User: The target is the transcriptional regulator ClgR from Microbacteriaceae.

Target sequence: MVLVRQEIGDVLRDFRLQKGRTLRQVASKASVALGYLSEVERGQKEASSEILASVADALDTPISVIMREVGDRLAVIEGLNPIPDTIPDDLVAGFDSDLIAR

Starting antibody Fv, numbered sequentially along each chain: VH: QVQLQQSGAELVRPGTSVKISCKASGYIFLGRYMGWVKQRPGHGLEWIGDIKPYTGRTNYNEKFKGKATLTADTSSSTAYMQLSSLTSEDSAVYFCATGRRVLEYWGQGTTLTVSS VL: DIQMTQSSSSFSVSLGDRTTITCKASEDLEDLVAWFQQKPGNAPRLLISGEFDLATGVPSRFSGSGSGKDYTLSITSLQTEDVATYYCQQMLTLISTFGGGTKLEIK

This is the structural model for those sequences.
Amino acid sequence: MVLVRQEIGDVLRDFRLQKGRTLRQVASKASVALGYLSEVERGQKEASSEILASVADALDTPISVIMREVGDRLAVIEGLNPIPDTIPDDLVAGFDSDLIAR
Amino acid sequence: QVQLQQSGAELVRPGTSVKISCKASGYIFLGRYMGWVKQRPGHGLEWIGDIKPYTGRTNYNEKFKGKATLTADTSSSTAYMQLSSLTSEDSAVYFCATGRRVLEYWGQGTTLTVSS
Amino acid sequence: DIQMTQSSSSFSVSLGDRTTITCKASEDLEDLVAWFQQKPGNAPRLLISGEFDLATGVPSRFSGSGSGKDYTLSITSLQTEDVATYYCQQMLTLISTFGGGTKLEIK
């Protein structure tokens, strides 16, 4: 059984770790309690859209990038063939590559 | 039931390379990272690094950069660790392990002996 | 890298006693610590995941606690199957580290 909140939490944690940030740093910038952000990352709480937006902003990451990664991971779990987080060369030319599936 | 089955013990000479395999079953291989841990007697557990099979992205402990190379074969649900330029310091038991955020499921271990 | 120190490499305790195993970090871990049990000849077993969550199938006599840089694993009513080596692991950073291990023996 797929739990969307678990994948959202995993993605938020992964982005935070890759940016070299602690729970405290992100929670402070997003104006959320440390324990609450921890529960969101562990998949034990579902964050509201407002909380997700605040956390994404604290991570200097567009919410659309976060939600696309969540979608890609869910597709893996569902047995689909997702596109990893690669930015195509033509993105410099202003094309939207989000719809390219492989 | 998650299972991680590692390749068998290896006896090799210094200066060579070895590739240890970890075949996964009972979960969605692409959906989780695979971690690798070294254990020498008297040295406890050392985290080597991990790989996310779905992207191929790796993270390495600095101590093991240049020593270990992590790869994954998604078609066979198998992770690999190659150890290069082997010395006696590389003689250890090596584990693969996986989980969502922690190393919840562990392989049985692969004993590597580097002997002249 | 974050240093993880387990001050005792080994010690002996009596059956039925309460015991604690300590782990000290070089930085505040924000409660992001895991604990593992390893018996001779076996792979490590997860006991406590981050924020002191008891892992599935682990007896309730095991618990984790602590804050900041100082963390403990507690075992109440020690049993013979608890003879093992115990490791802490910090989960704060991408590059993770383990403590040196504490071997628990029965008198």
């Amino acid at each position: 059984m797929v739990l969307v909140r678990q994948e959202i939490g995993d993605v938020l944690r992964d982005f935070r770790l890759q940016k070299g940030r602690t729970l405290r740093q992100v929670a402070s910038k997003a104006s959320v309690a440390l324990g609450y952000l921890s529960e969101v990352e562990r998949g034990q709480k579902e964050a509201s859209s407002e909380i997700l937006a605040s956390v994404a902003d604290a991570l200097d990451t567009p919410i659309s990038v976060i939600m696309r990664e969540v979608g890609d991971r869910l597709a893996v779990i569902e047995g689909l063939n997702p596109i990893p987080d690669t930015i195509p060369d033509d993105l410099v030319a202003g094309f939207d590559s989000d719809l390219i599936a492989r | 039931q998650v299972q991680l089955q590692q390749s068998g013990a290896e006896l090799v000479r210094p200066g060579t390379s070895v590739k240890i395999s970890c075949k996964a079953s009972g979960y969605i291989f692409l959906g989780r990272y695979m971690g690798w841990v070294k254990q020498r007697p008297g040295h406890g557990l050392e985290w080597i690094g991990d790989i996310k099979p779905y992207t191929g992205r790796t993270n390495y402990n600095e101590k093991f950069k240049g020593k270990a190379t992590l790869t994954a074969d998604t078609s066979s649900s198998t992770a690999y660790m190659q150890l290069s330029s082997l010395t006696s310091e590389d003689s250890a038991v090596y584990f693969c392990a996986t989980g969502r955020r922690v190393l919840e499921y562990w392989g049985q271990g692969t004993t590597l002996t580097v002997s002249s | 890298d974050i240093q993880m120190t387990q001050s005792s490499s080994s010690f002996s305790v009596s059956l039925g006693d309460r015991t604690t195993i300590t782990c000290k970090a070089s930085e505040d871990l924000e409660d992001l610590v895991a604990w593992f049990q390893q018996k001779p000849g076996n792979a490590p077993r997860l006991l406590i995941s981050g924020e002191f969550d008891l892992a599935t199938g682990v007896p309730s006599r095991f618990s984790g606690s602590g804050s900041g840089k100082d963390y403990t694993l507690s075992i109440t009513s020690l049993q013979t199957e608890d003879v093992a080596t115990y490791y802490c692991q910090q989960m704060l950073t991408l590059i993770s580290t383990f403590g040196g291990g504490t071997k628990l023996e029965i008198k």

Reply: Every structure and effect on binding here is a computed estimate, plausible but unmeasured.

User: What happens with heavy-chain Y54I and R100L together? Tyr54 rests on the target's Val76 and Pro82, and Arg100 forms a salt bridge with its Asp10.

Reply: This variant ranks far lower than the start, which remains the reference. It has no reliable pose. Losing the ring or the charge could be responsible, but the swaps cannot be separated here.

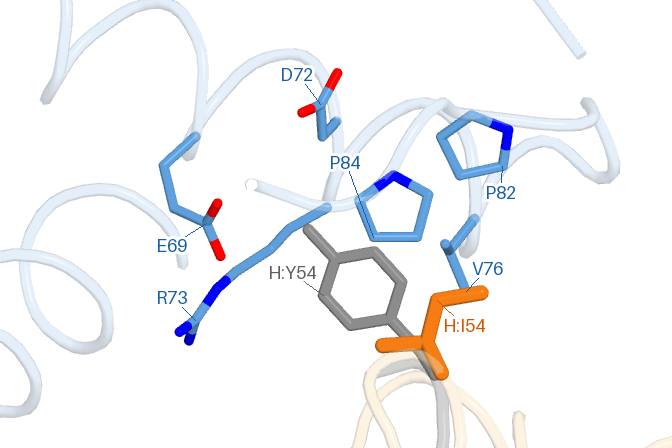
Heavy-chain Y54I overlaid on the earlier pose near target Val76 and Pro82, with the old side chain gray, the new one orange and target residues blue. Each close-up shows one of several predicted models, with close polar atoms joined by dashes; only those that persist from model to model count as bonds in the text.

User: And light-chain E51A? Glu51 hydrogen-bonds to target Ser38 and lies against Arg42 in a salt bridge.

Reply: It is a far poorer predicted binder, with no dependable placement. Alanine can make neither polar interaction, which probably costs the binder an anchor.

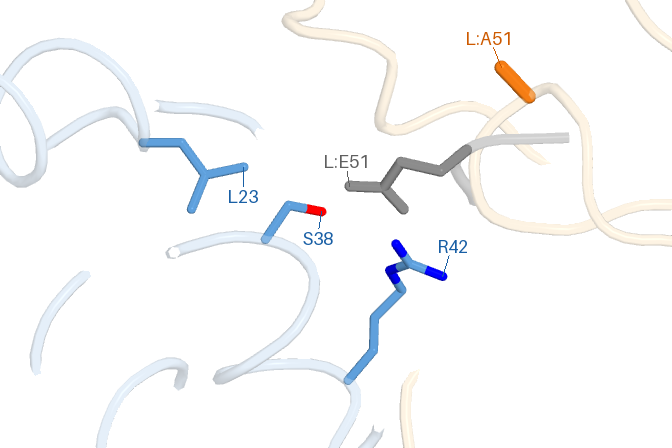
Light-chain E51A overlaid on the earlier pose, with target Ser38 and Arg42.

User: Light-chain Thr93 only grazes target Leu17. What does T93S do?

Reply: The variant ranks far lower, and its pose is uncertain. Such a faint contact does not explain the drop.

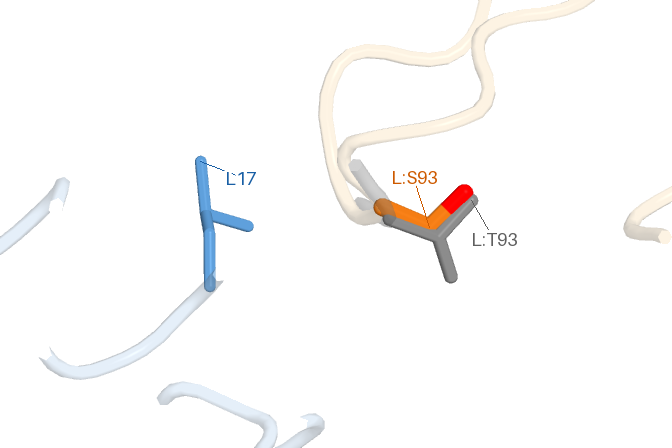
Light-chain T93S overlaid on the earlier pose, with target Leu17.

User: What about heavy-chain R100T alone, at the salt bridge to target Asp10?

Reply: Again a far poorer predicted binder results, without a trustworthy pose. Neither threonine nor leucine can pair with aspartate's charge, so that bridge likely matters.

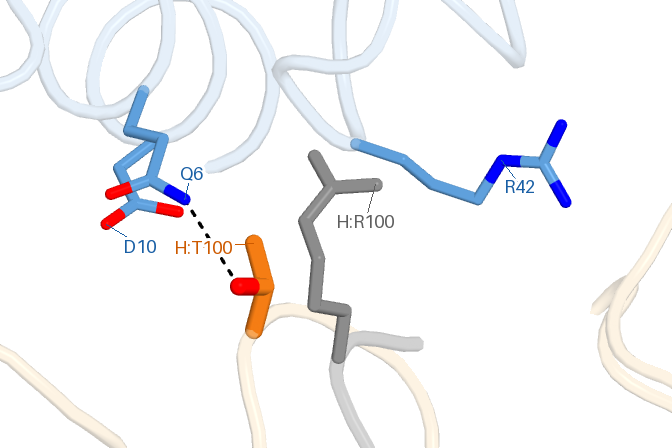
Heavy-chain R100T with target Gln6, Asp10 and Arg42.

User: Heavy-chain Thr55 has no consistent target contact. How does T55M fare?

Reply: It ranks about level, so the reference stands. Methionine finds no lasting partner either. Heavy-chain Tyr54 stops packing on target Pro82, and light-chain Glu30 on target Thr22, apparently at little cost.

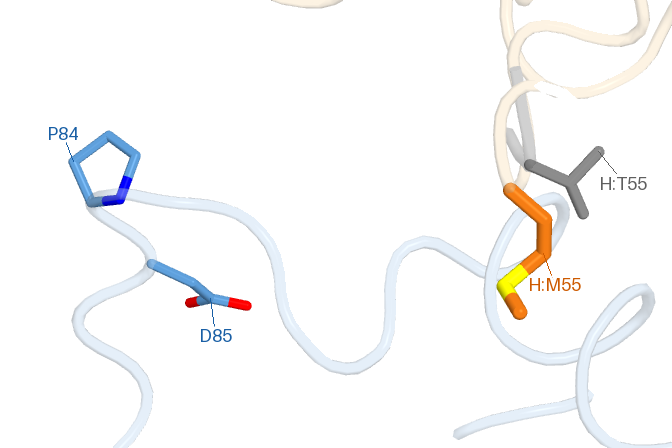
Heavy-chain T55M with target Pro84 and Asp85.

User: Light-chain Asp28 forms a salt bridge with target Arg24. What comes of D28H?

Reply: The ranking falls far below the reference, and no clear pose emerges. Mostly neutral histidine is presumably a poor substitute for an acid facing arginine.

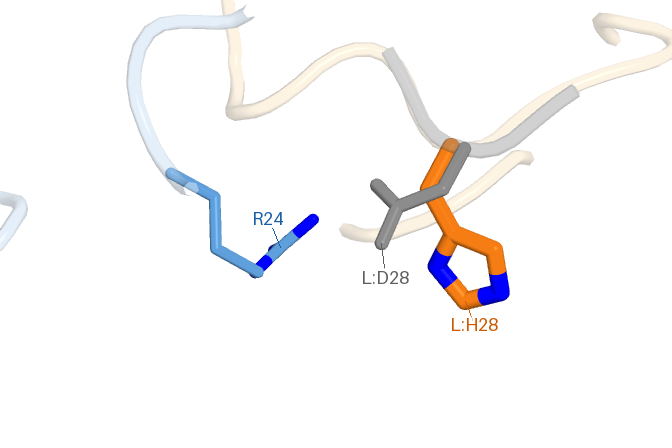
Light-chain D28H with target Arg24.

User: What about heavy-chain G99Q? Gly99 makes no steady contact with the target.

Reply: This is a better predicted binder and becomes the reference. Gln99 has no steady contact either, so contacts do not explain the gain. Replacing flexible glycine might steady CDR-H3.

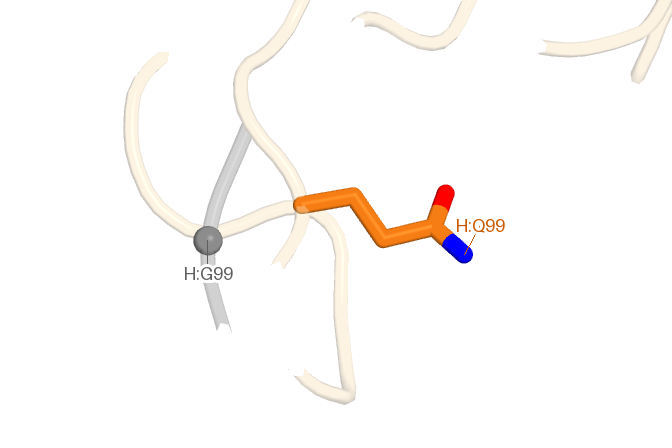
Heavy-chain G99Q, with no target residue near enough to draw.

User: How does heavy-chain Y54R compare, replacing the ring that rests on target Val76 and Pro82?

Reply: It ranks far higher and is carried forward. Arg54 still packs on Val76 and adds a salt bridge to target Glu69, while heavy-chain Tyr33 now packs on target Asp14. The new charge pair seems to outweigh sitting near the target's positive Arg73.

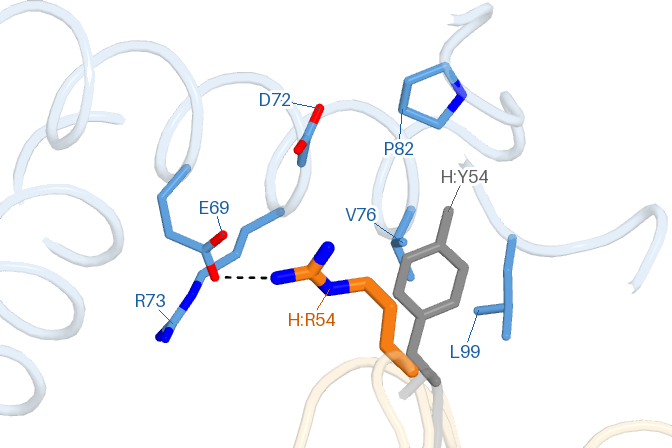
Heavy-chain Y54R with target Glu69, Arg73, Val76 and Pro82.

User: Heavy-chain Leu30, in CDR-H1, packs on target Val76 in the starting design. And L30Y?

Reply: That variant is a far poorer predicted binder, with no convincing placement. The larger ring may not fit beside Val76.

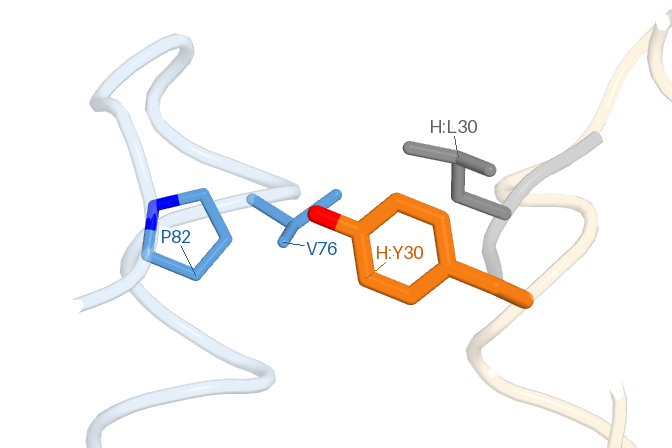
Heavy-chain L30Y with target Val76 and Pro82.

User: What about heavy-chain R101Q with light-chain T93L? Arg101 packs on target Arg13 and Arg42, and its backbone hydrogen-bonds to Arg13, whose like charge lies close. Thr93 brushes target Leu17.

Reply: Together they rank higher, and both enter the reference. Gln101 packs on Arg13 and hydrogen-bonds to target Asp10 and the Glu41 backbone. Leu93 lightly touches target Leu17, Gly20, Arg21 and Thr22. Light-chain Met91 and Leu92 gain backbone hydrogen bonds to target Arg13 and Arg16, respectively. Relief of charge repulsion is plausible, though neither swap can be credited alone.

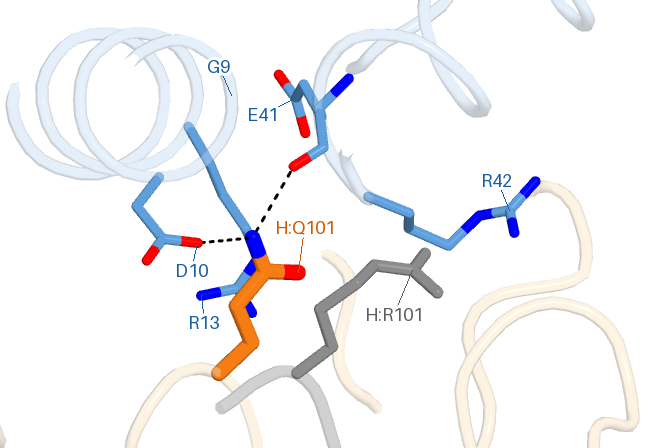
Heavy-chain R101Q with target Asp10, Arg13, Glu41 and Arg42.

User: Heavy-chain Arg54 pairs with target Glu69 and packs on Val76, near Arg73. What does R54V give?

Reply: A far poorer predicted binder, in a different pose. Val54 packs on target Val76 and Ile77, but that greasy contact apparently cannot replace the salt bridge.

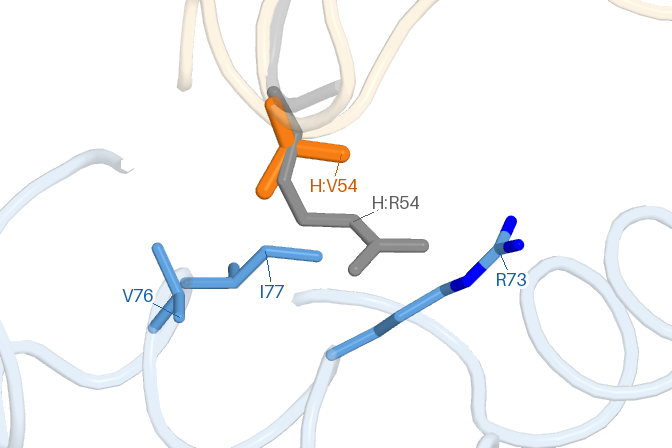
Heavy-chain R54V with target Arg73, Val76 and Ile77, the old binder overlaid on the new pose.

User: Light-chain Leu32 sits against target Leu23. How about L32F?

Reply: It ranks far lower. Phe32 still meets Leu23, but light-chain Glu30 no longer packs there, and light-chain Leu92 loses its backbone bond to target Arg16. The rigid ring probably crowds its neighbors.

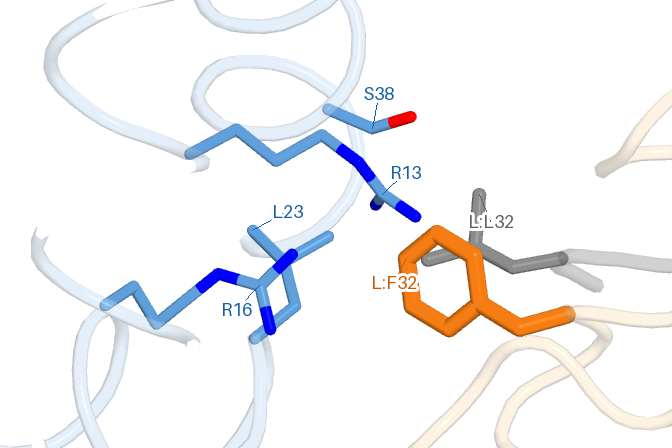
Light-chain L32F with target Arg13, Arg16, Leu23 and Ser38.

User: And heavy-chain R54S, at the arginine contacting target Glu69 and Val76?

Reply: The reference stays, as this ranks far lower. Ser54 keeps only the Val76 contact, and heavy-chain Tyr33 no longer packs on target Asp14. As with valine, the missing reach and charge are the likely cause.

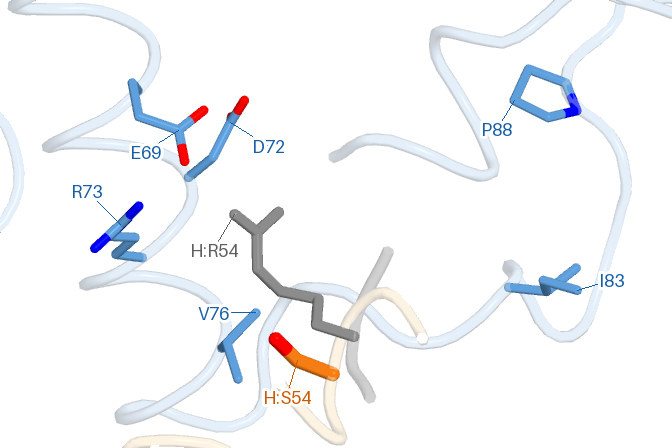
Heavy-chain R54S with target Glu69, Arg73 and Val76.

User: What does light-chain L32E do where leucine packs on target Leu23?

Reply: It yields a better predicted binder, the new reference. Glu32 keeps that packing and forms a salt bridge with target Arg13, while light-chain Glu30 gains contact with target Leu34. Unlike phenylalanine, flexible glutamate seems to suit both the hydrophobic spot and the neighboring charge.

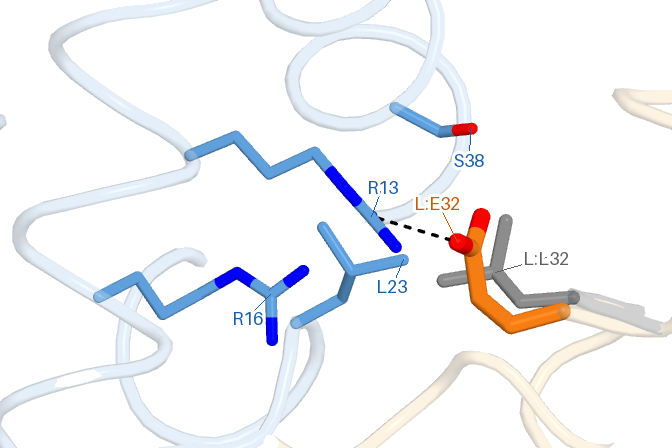
Light-chain L32E with target Arg13, Arg16, Leu23 and Ser38.

User: Light-chain Leu93 skims target Leu17, Arg21 and Thr22. What about L93Y?

Reply: The ranking hardly moves, and leucine stays. Tyr93 packs on Thr22 and heavy-chain Arg54 reaches target Ile83, but heavy-chain Arg57 loses a hydrogen bond to target Gln18. These changes may cancel.

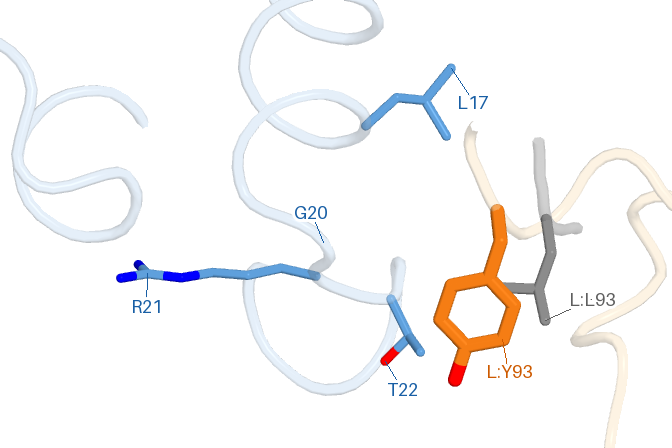
Light-chain L93Y with target Leu17, Arg21 and Thr22.

User: And light-chain L94K? Leu94 lies against target Leu17.

Reply: It is a comparable predicted binder and is not kept. Lys94 also packs on Leu17, presumably through its hydrocarbon stem, though light-chain Leu92 loses its backbone bond to target Arg16.

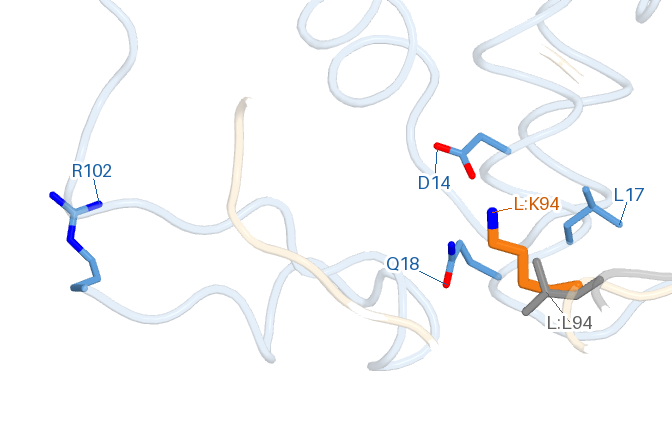
Light-chain L94K with target Asp14, Leu17, Gln18 and Arg102.

User: Which design ranks highest overall?

Reply: The one carrying heavy-chain Y54R, G99Q and R101Q with light-chain L32E and T93L. It is a far better predicted binder than the start, with a confidently modelled interface.

Final sequence: VH: QVQLQQSGAELVRPGTSVKISCKASGYIFLGRYMGWVKQRPGHGLEWIGDIKPRTGRTNYNEKFKGKATLTADTSSSTAYMQLSSLTSEDSAVYFCATQRQVLEYWGQGTTLTVSS VL: DIQMTQSSSSFSVSLGDRTTITCKASEDLEDEVAWFQQKPGNAPRLLISGEFDLATGVPSRFSGSGSGKDYTLSITSLQTEDVATYYCQQMLLLISTFGGGTKLEIK

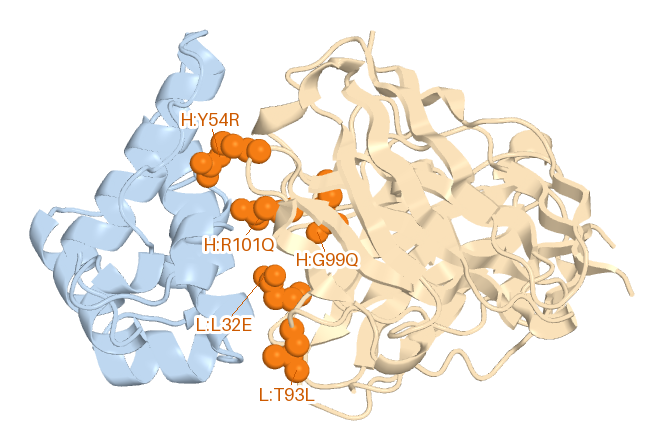
The final complex, with the target pale blue, the binder pale orange and side chains that differ from the start as orange spheres.

User: What does this target want from a binder?

Reply: The predictions favor matched charges. Light-chain acids face the target's arginines: Asp28 and Glu30 pair with Arg24, Glu32 with Arg13, and Glu51 with Arg42. Heavy-chain arginines at 54, 57 and 100 pair with target Glu69, Asp98 and Asp10, respectively, although swaps never probe heavy-chain 57 or light-chain 30.

Around these pairs, heavy-chain Ile28 and light-chain Leu94 cover target Ile77 and Leu17, and the CDR-L3 backbone bonds to target Arg13 and Arg16. Glutamine is favored at heavy-chain 99 and, at least alongside light-chain Leu93, at heavy-chain 101. Heavy-chain 55 tolerates methionine, light-chain 93 tyrosine and light-chain 94 lysine.

The predictions disfavor removing the charge at heavy-chain 54 or 100 or at light-chain 28 or 51, placing aromatic rings at heavy-chain 30 or light-chain 32, and shrinking light-chain 93 to serine.